Side-chain changes in a nanobody modelled against a Paracoccaceae lipoprotein

The nanobody covered a mostly helical surface of a Paracoccaceae lipoprotein, where charged and polar side chains lay among alanines and a few larger hydrophobic residues. All structures and binding effects described here were computed, not measured.

Target sequence: MPRNITLALLPVLALAACGTPQEQCISRNTSEYRVVSNLLAEVEGNLARGYAWEEREVTRTEWDDCRAVVRNRKGEPVMVSRPCLRNVADTQRYRVPIDPAAEARKRDNLIARRAALAPTANAAIAACKTAYPETKK

Starting nanobody sequence: QVQLVESGGGLVRTGGSLRLSCAASGSTSILFLMKWYRQAPGLQREWIATILIDGGTDYASSVEGRFTGSRENEETVYLYLNNLEPEDTAVYYCEVTEALTGSTYWGQGTQVTVSS

Predicted complex (target, then binder):
């Protein structure tokens, strides 16, 4: 059986400067709590469904319009479109089995880790709110 | 104490759409994990969607592709119900988990009824 790889975390793209200064401060200073929380939600989803998701890279062949330079009746080069085959990278998502006992242990461990992170995350939120107060509309 | 208000339920025809909302108040934390459940008459409560802190989503297989969750802000999420069928008739509940305590809170629910 293929190995279960359902815990692939989304890459943390640098979230360009979206949000208020307070929100940016909170985002920077709660990242581990947010990662653990999102992973716990994934594991809970797997337990509720009874399976997990994996992704694989696949290649598809598609018809496309390709440009070619041909000569017109005057001998001048012109661009024309003609059909061609192109390989396109794609992502396929598929179901994989889980071991429910192992998944439940992951859930329990993540619950405990989230609880351990919570005081630090809340202190960071309070500090960010003091440093960057928001004005309500 | 965190208070939850679900809204947006109603009566629609098969194939119709609704938008549910869930608003949490009474906490200054922005680290709410929000989930949607539903309970049809005579059945157990069924998890249907999770809206992550950063707005990512996960769905039960029964609603995948038809329901879409989104987060408007740290305190408000939506659930868009599309292509509704009579078996989607249920009371829809929001659950929130508060960061500091890990405590969960439930709303009173909003009724969705899908007619043939």
């Amino acid at each position: 059986m293929p190995r279960n790889i359902t815990l692939a975390l989304l890459p943390v793209l640098a979230l360009a400067a979206c949000g208020t200064p307070q929100e940016q401060c909170i985002s920077r200073n709660t990242s581990e709590y947010r990662v653990v929380s999102n992973l716990l939600a994934e594991v809970e989803g797997n337990l509720a469904r009874g399976y997990a998701w994996e992704e694989r890279e696949v290649t598809r062949t598609e018809w496309d319009d390709c440009r070619a330079v041909v000569r017109n009746r005057k001998g001048e080069p012109v661009m024309v479109s003609r059909p061609c085959l192109r390989n396109v990278a794609d992502t396929q998502r598929y179901r994989v089995p889980i071991d429910p006992a192992a998944e439940a242990r992951k859930r329990d461990n993540l619950i405990a880790r989230r609880a351990a992170l919570a005081p630090t995350a809340n202190a960071a939120i309070a500090a960010c709110k003091t440093a960057y107060p928001e004005t309500k509309k | 104490q965190v208070q939850l208000v679900e809204s947006g339920g109603g009566l629609v025809r098969t194939g119709g759409s609704l938008r549910l909302s869930c608003a949490a108040s009474g906490s200054t934390s922005i680290l709410f994990l929000m989930k949607w459940y539903r309970q049809a008459p005579g059945l157990q409560r069924e998890w249907i969607a999770t809206i992550l802190i950063d707005g990512g989503t996960d769905y039960a297989s029964s609603v995948e592709g038809r329901f879409t969750g989104s987060r408007e802000n740290e305190e408000t999420v939506y659930l868009y119900l599309n292509n509704l069928e009579p078996e989607d008739t249920a009371v829809y509940y929001c659950e929130v988990t508060e960061a500091l305590t890990g405590s969960t809170y439930w709303g009173q629910g909003t009724q969705v009824t899908v007619s043939s």

Residues were numbered sequentially along each chain, not by an antibody scheme. Each design was made from the best design so far and compared with it.

The first design, L31D/L52E, gave a large predicted loss. Binder Leu31 in CDR1 had packed against target Thr30, Arg34 and Ile125, and Leu52 in CDR2 against target Asn38. The variant could not be placed reliably. Burying carboxylates in place of leucines may have been costly, but the two effects could not be separated.

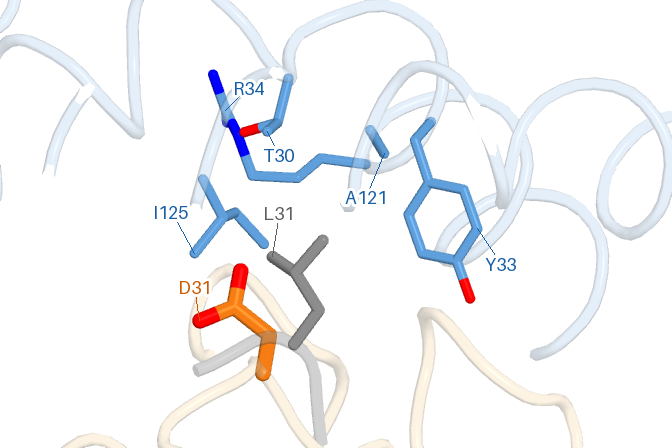
L31D laid onto the earlier pose near target Thr30, Arg34 and Ile125, with the old side chain gray, the new one orange and target residues blue. In every panel, a dashed line is a polar contact in that particular model; only those that persist from model to model count as bonds in the text.

T50D/L52F/Y59V/T97S also ranked far worse. In the parent, binder Thr50 grazed target Ala41, Leu52 rested on target Asn38, the Tyr59 backbone hydrogen-bonded to target Arg49, and Thr97 in CDR3 just reached target Arg114. No dependable binding mode emerged, and no single change could be blamed.

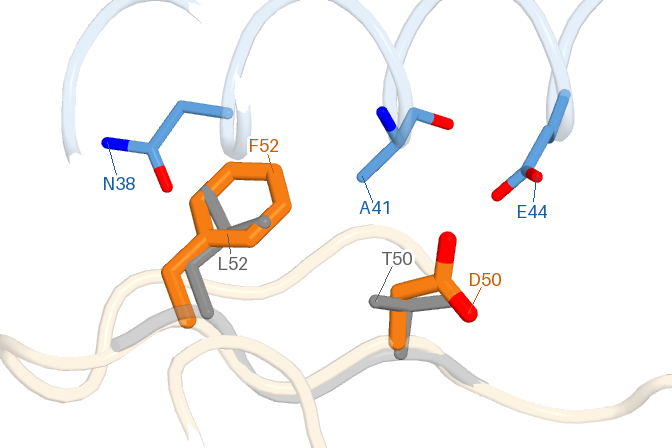
L52F and T50D laid onto the earlier pose beside target Asn38, Ala41 and Glu44.

For F32L, the predicted effect was strongly negative. Binder Phe32 had made no consistent contact with the target, so lost contacts did not explain why the pose became uncertain. Its ring may have supported the shape of CDR1.

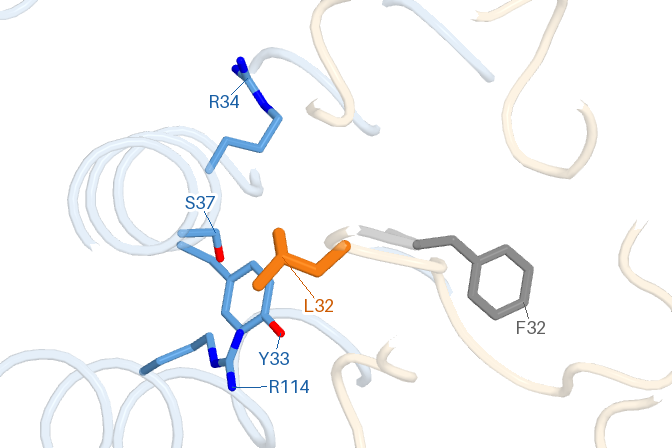
F32L superimposed on the earlier pose, with target Tyr33, Arg34, Ser37 and Arg114.

L33E/K35R/T50L/T97I underperformed badly in silico. Binder Leu33 had packed on target Ala41, and Lys35 had formed a salt bridge with target Glu44, whereas both threonines were peripheral. The variant had no reliable pose. Arginine preserved the positive charge, but the glutamate introduced near target Glu44 may have been repelled.

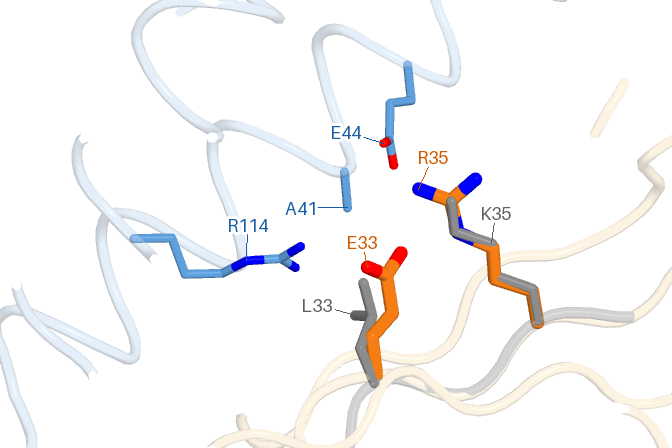
L33E and K35R laid onto the earlier pose near target Ala41, Glu44 and Arg114.

I30V/I53V left the ranking essentially unchanged and was not retained. Binder Val30 kept the isoleucine's contact with target Ile26 and also met Ile125, while binder Val53 still lay against target Arg34. Binder Asp54 gained a hydrogen bond to target Asn38. Both sites appeared to accept a slightly smaller branched side chain.

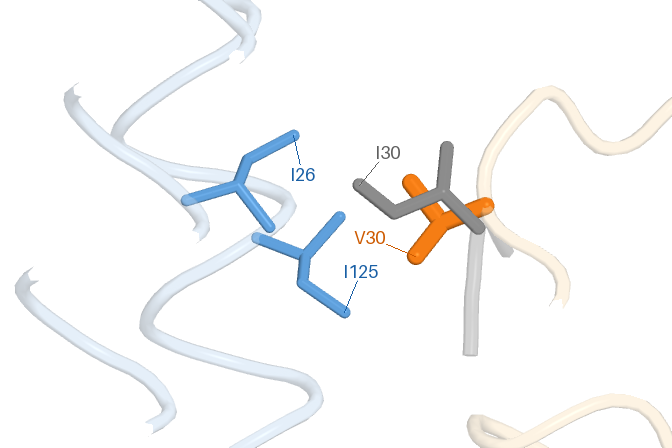
I30V next to target Ile26 and Ile125.

S29R/L31I/K35V/L100F was expected to be a much weaker binder. Binder Ser29 had only brushed target Ile125 and Lys129, but Leu31, Lys35 and Leu100 had supplied packing around target Arg34, the bridge to target Glu44 and contact with target Asn122, respectively. Valine could not form that bridge, although without a trustworthy pose the other changes remained equally suspect.

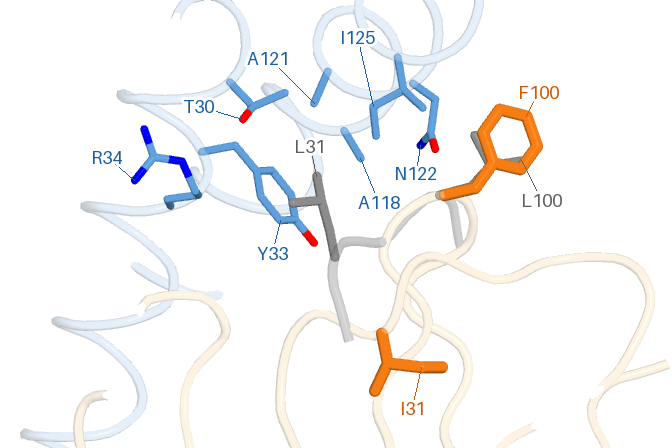
L100F and L31I laid onto the earlier pose among target Thr30, Arg34, Ala118, Asn122 and Ile125.

Y59T produced a large predicted loss. Binder Tyr59 had bonded to target Arg49 through its backbone, which threonine could in principle also do, yet the variant was not placed with confidence. The contacts did not account for this result.

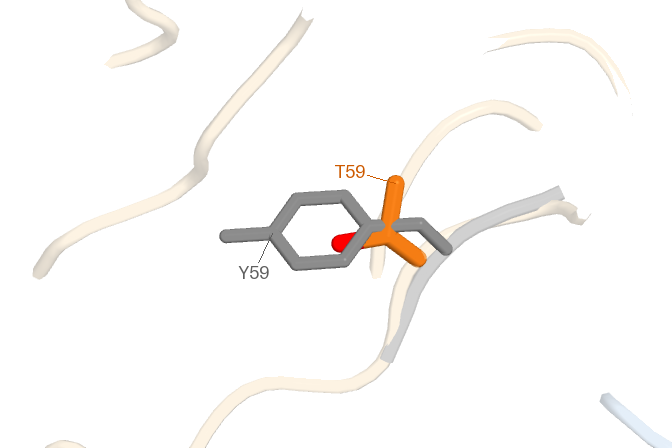
Y59T laid onto the earlier pose, with no target residue close enough to be drawn.

D58Y ranked far worse. Binder Asp58 in CDR2 had formed a salt bridge with target Arg49, and the tyrosine variant lacked a credible pose. A bulky neutral ring could not pair with the arginine's charge, which suggested that this bridge helped anchor the loop.

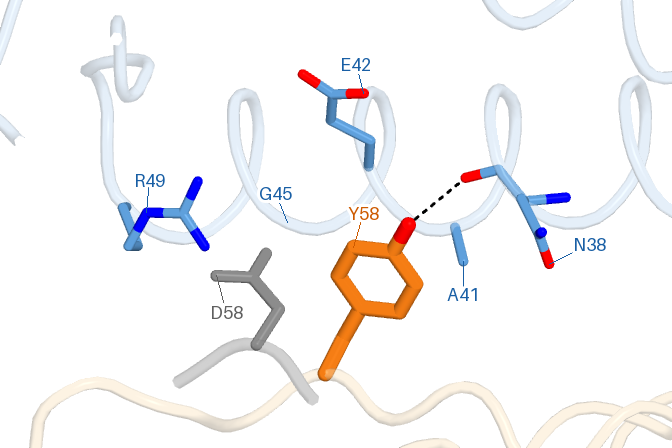
D58Y with target Asn38, Ala41, Glu42, Gly45 and Arg49.

S29L/L52T outperformed the starting design in silico and became the best design so far. Where binder Ser29 had hardly engaged the target, leucine packed on target Ile26. Binder Thr52 maintained the contact with target Asn38, and binder Asp54 gained a hydrogen bond to that residue. Added hydrophobic packing and a smaller, polar neighbour for the asparagine were both plausible benefits, but neither was tested alone.

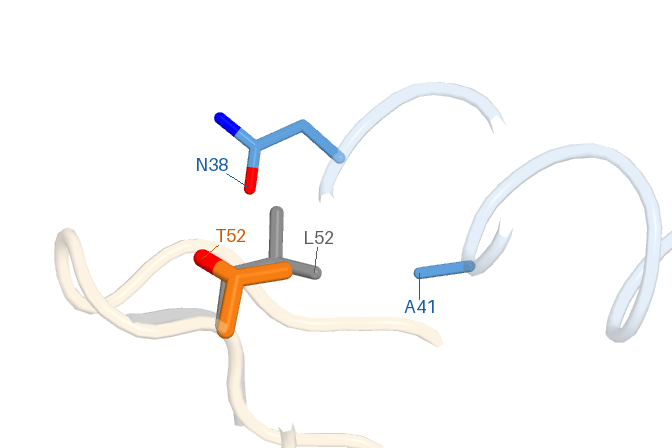
L52T beside target Asn38 and Ala41.

The predicted effect of L29I/D58G was strongly negative. Binder Leu29 had packed on target Ile26 and Asp58 had paired with target Arg49, and the variant's placement was unreliable. As with tyrosine at position 58, removal of the acid was a likely cause, though the isoleucine may have contributed.

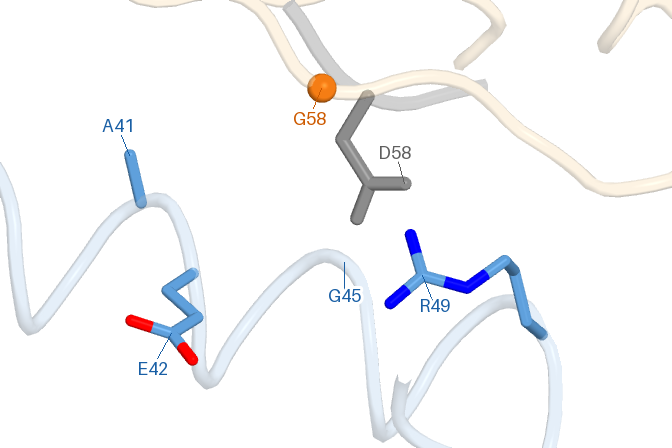
D58G near target Ala41, Glu42, Gly45 and Arg49.

T52D/D54A was expected to bind far more weakly. Binder Thr52 had rested against target Asn38, while Asp54 had hydrogen-bonded to it and formed a salt bridge with target Arg34. No convincing pose remained. Moving the carboxylate along CDR2 preserved net charge but apparently did not reproduce the local interactions.

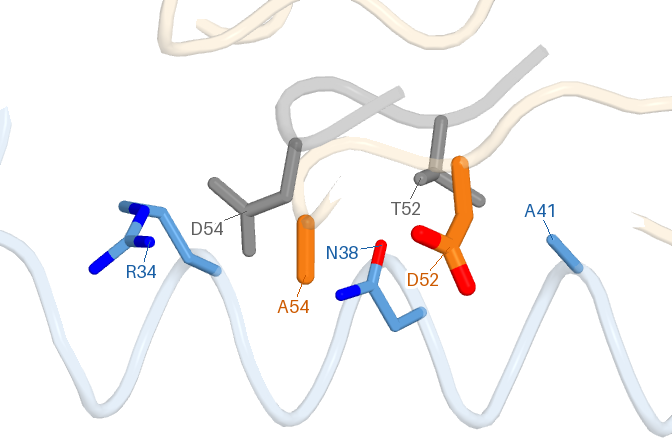
D54A and T52D with target Arg34, Asn38 and Ala41.

T97Y gave a predicted gain and was carried forward. Binder Thr97 had scarcely reached target Arg114, whereas tyrosine packed against it, and the backbone of binder Ala99 gained a hydrogen bond to target Asn122. Aromatic rings pack well against arginine, and the longer side chain probably filled space that threonine had left open.

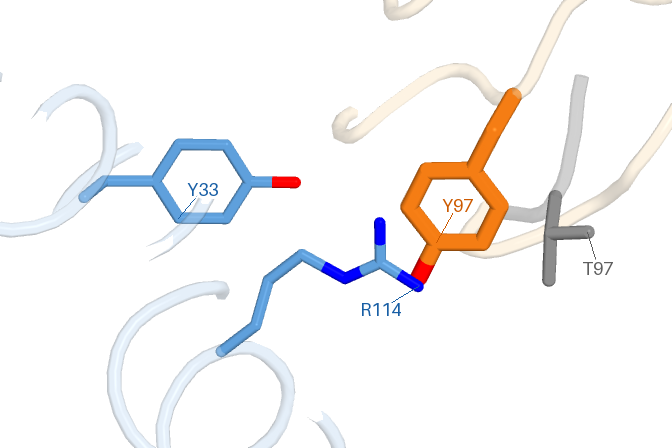
T97Y beside target Tyr33 and Arg114.

D58A underperformed by a wide margin in silico. The salt bridge to target Arg49 disappeared, and the alanine only grazed target Ala41. Elsewhere, binder Leu31 lost its packing on target Tyr33 and Arg34, and binder Ala99 lost its bond to target Asn122. A new hydrogen bond from binder Thr52 to target Asn38 and packing of binder Glu64 on target Trp53 evidently did not compensate. Losses with both large and small neutral residues pointed to a need for negative charge at position 58.

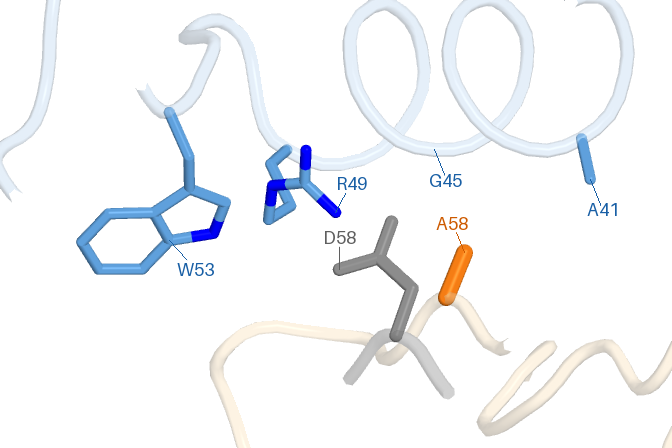
D58A with target Ala41, Gly45, Arg49 and Trp53.

L33P/D58E/Y59F/A99V ranked better and became the best design so far. Binder Glu58 preserved the bridge to target Arg49 and, being longer than aspartate, also packed on target Glu42. Binder Phe59 made a backbone hydrogen bond to Arg49, which Tyr59 had only skimmed in the parent. Binder Pro33 just touched target Ser37, replacing a leucine whose contacts had become marginal.

In CDR3 of the same design, Val99 traded the alanine's contacts with target Tyr33 and Asn122 for packing on target Arg114, Ala115 and Ala118. Binder Leu100 additionally reached target Ala118 and Pro119, and binder Glu64 packed on target Trp53. Closer seating of CDR3 against this helix may have helped, but the gain belonged to the changes as a group.

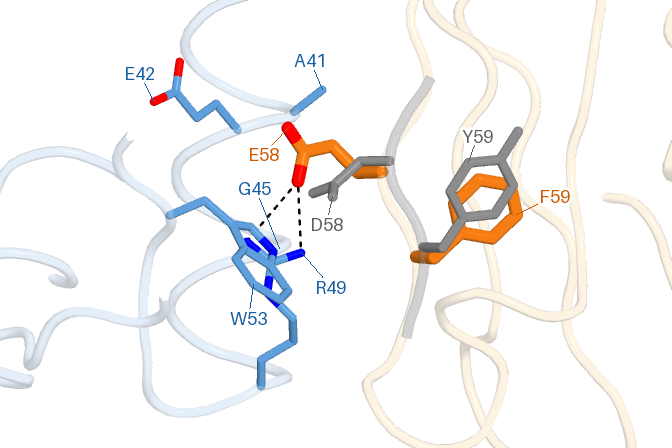
D58E and Y59F with target Ala41, Glu42, Gly45, Arg49 and Trp53.

F59E had a roughly neutral predicted effect and was not kept. The backbone bond to target Arg49 persisted. Binder Glu64 switched its salt bridge from target Arg93 to Arg95 and hydrogen-bonded to target Tyr51, while binder Ile53 lost contact with target Tyr33. A ring was therefore dispensable at position 59 in this background, leaving the earlier threonine result unexplained.

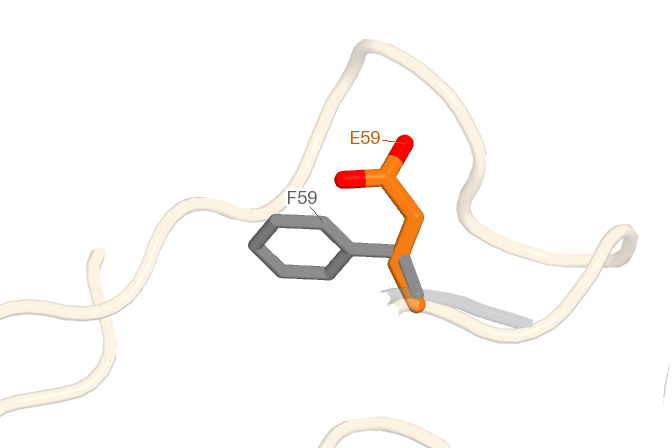
F59E, with no target residue near enough to be shown.

V99D ranked about the same and was likewise set aside. The aspartate retained valine's packing on target Arg114, Ala115 and Ala118, and added a salt bridge to Arg114 and a hydrogen bond to target Tyr33. Binder Leu31 lost its packing on target Arg34. That loss, or the cost of stripping water from the carboxylate, may have offset the new bonds.

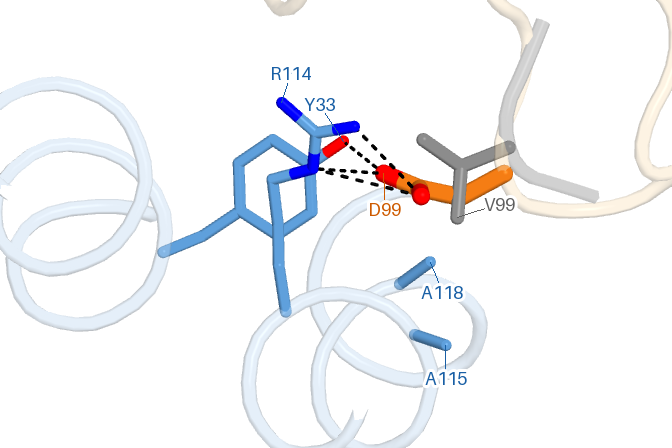
V99D among target Tyr33, Arg114, Ala115 and Ala118.

The best design overall carried S29L/L33P/L52T/D58E/Y59F/T97Y/A99V. It ranked far better than the start, and its modelled interface was confident.

Final nanobody sequence: QVQLVESGGGLVRTGGSLRLSCAASGSTLILFPMKWYRQAPGLQREWIATITIDGGTEFASSVEGRFTGSRENEETVYLYLNNLEPEDTAVYYCEVYEVLTGSTYWGQGTQVTVSS

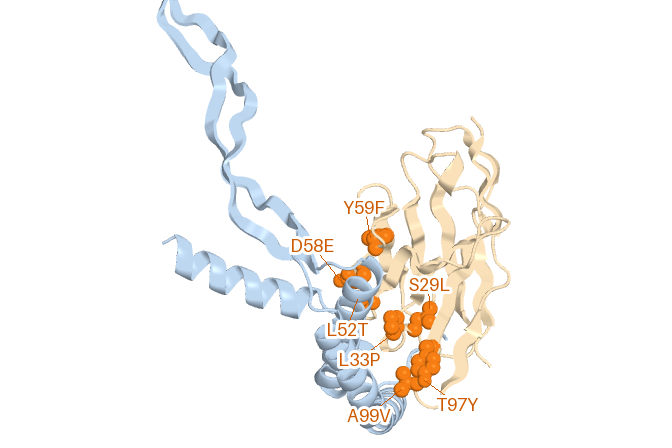
The whole final complex, with the target pale blue, the binder pale orange and side chains that differ from the start as orange spheres.

Overall, the predictions favored a binder that matched the target's charges and packed against its helices. The clearest requirement was an acid, aspartate or glutamate, at binder position 58 opposite target Arg49. Binder Asp54 paired with target Arg34, Lys35 with target Glu44 and Glu64 with target Arg93, although none was tested alone. Hydrophobic contact came from binder Ile30 and Leu31 around target Ile26, Tyr33 and Ile125, from framework Trp47 on target Gly45 and Ala48, and from Val99 and Leu100 along the helix spanning target Arg114 to Asn122. Tyrosine at binder position 97 was the only change favored in isolation, though it was not among the main contacts in the final model. Leu29 and Thr52 were favored as a pair, and position 99 accepted valine or aspartate.

The predictions argued against neutral residues at binder position 58, leucine in place of Phe32 and threonine at position 59. Designs that replaced Leu31, Lys35 or Asp54, or put an acid or phenylalanine at position 52, also ranked much worse, but always with other changes present.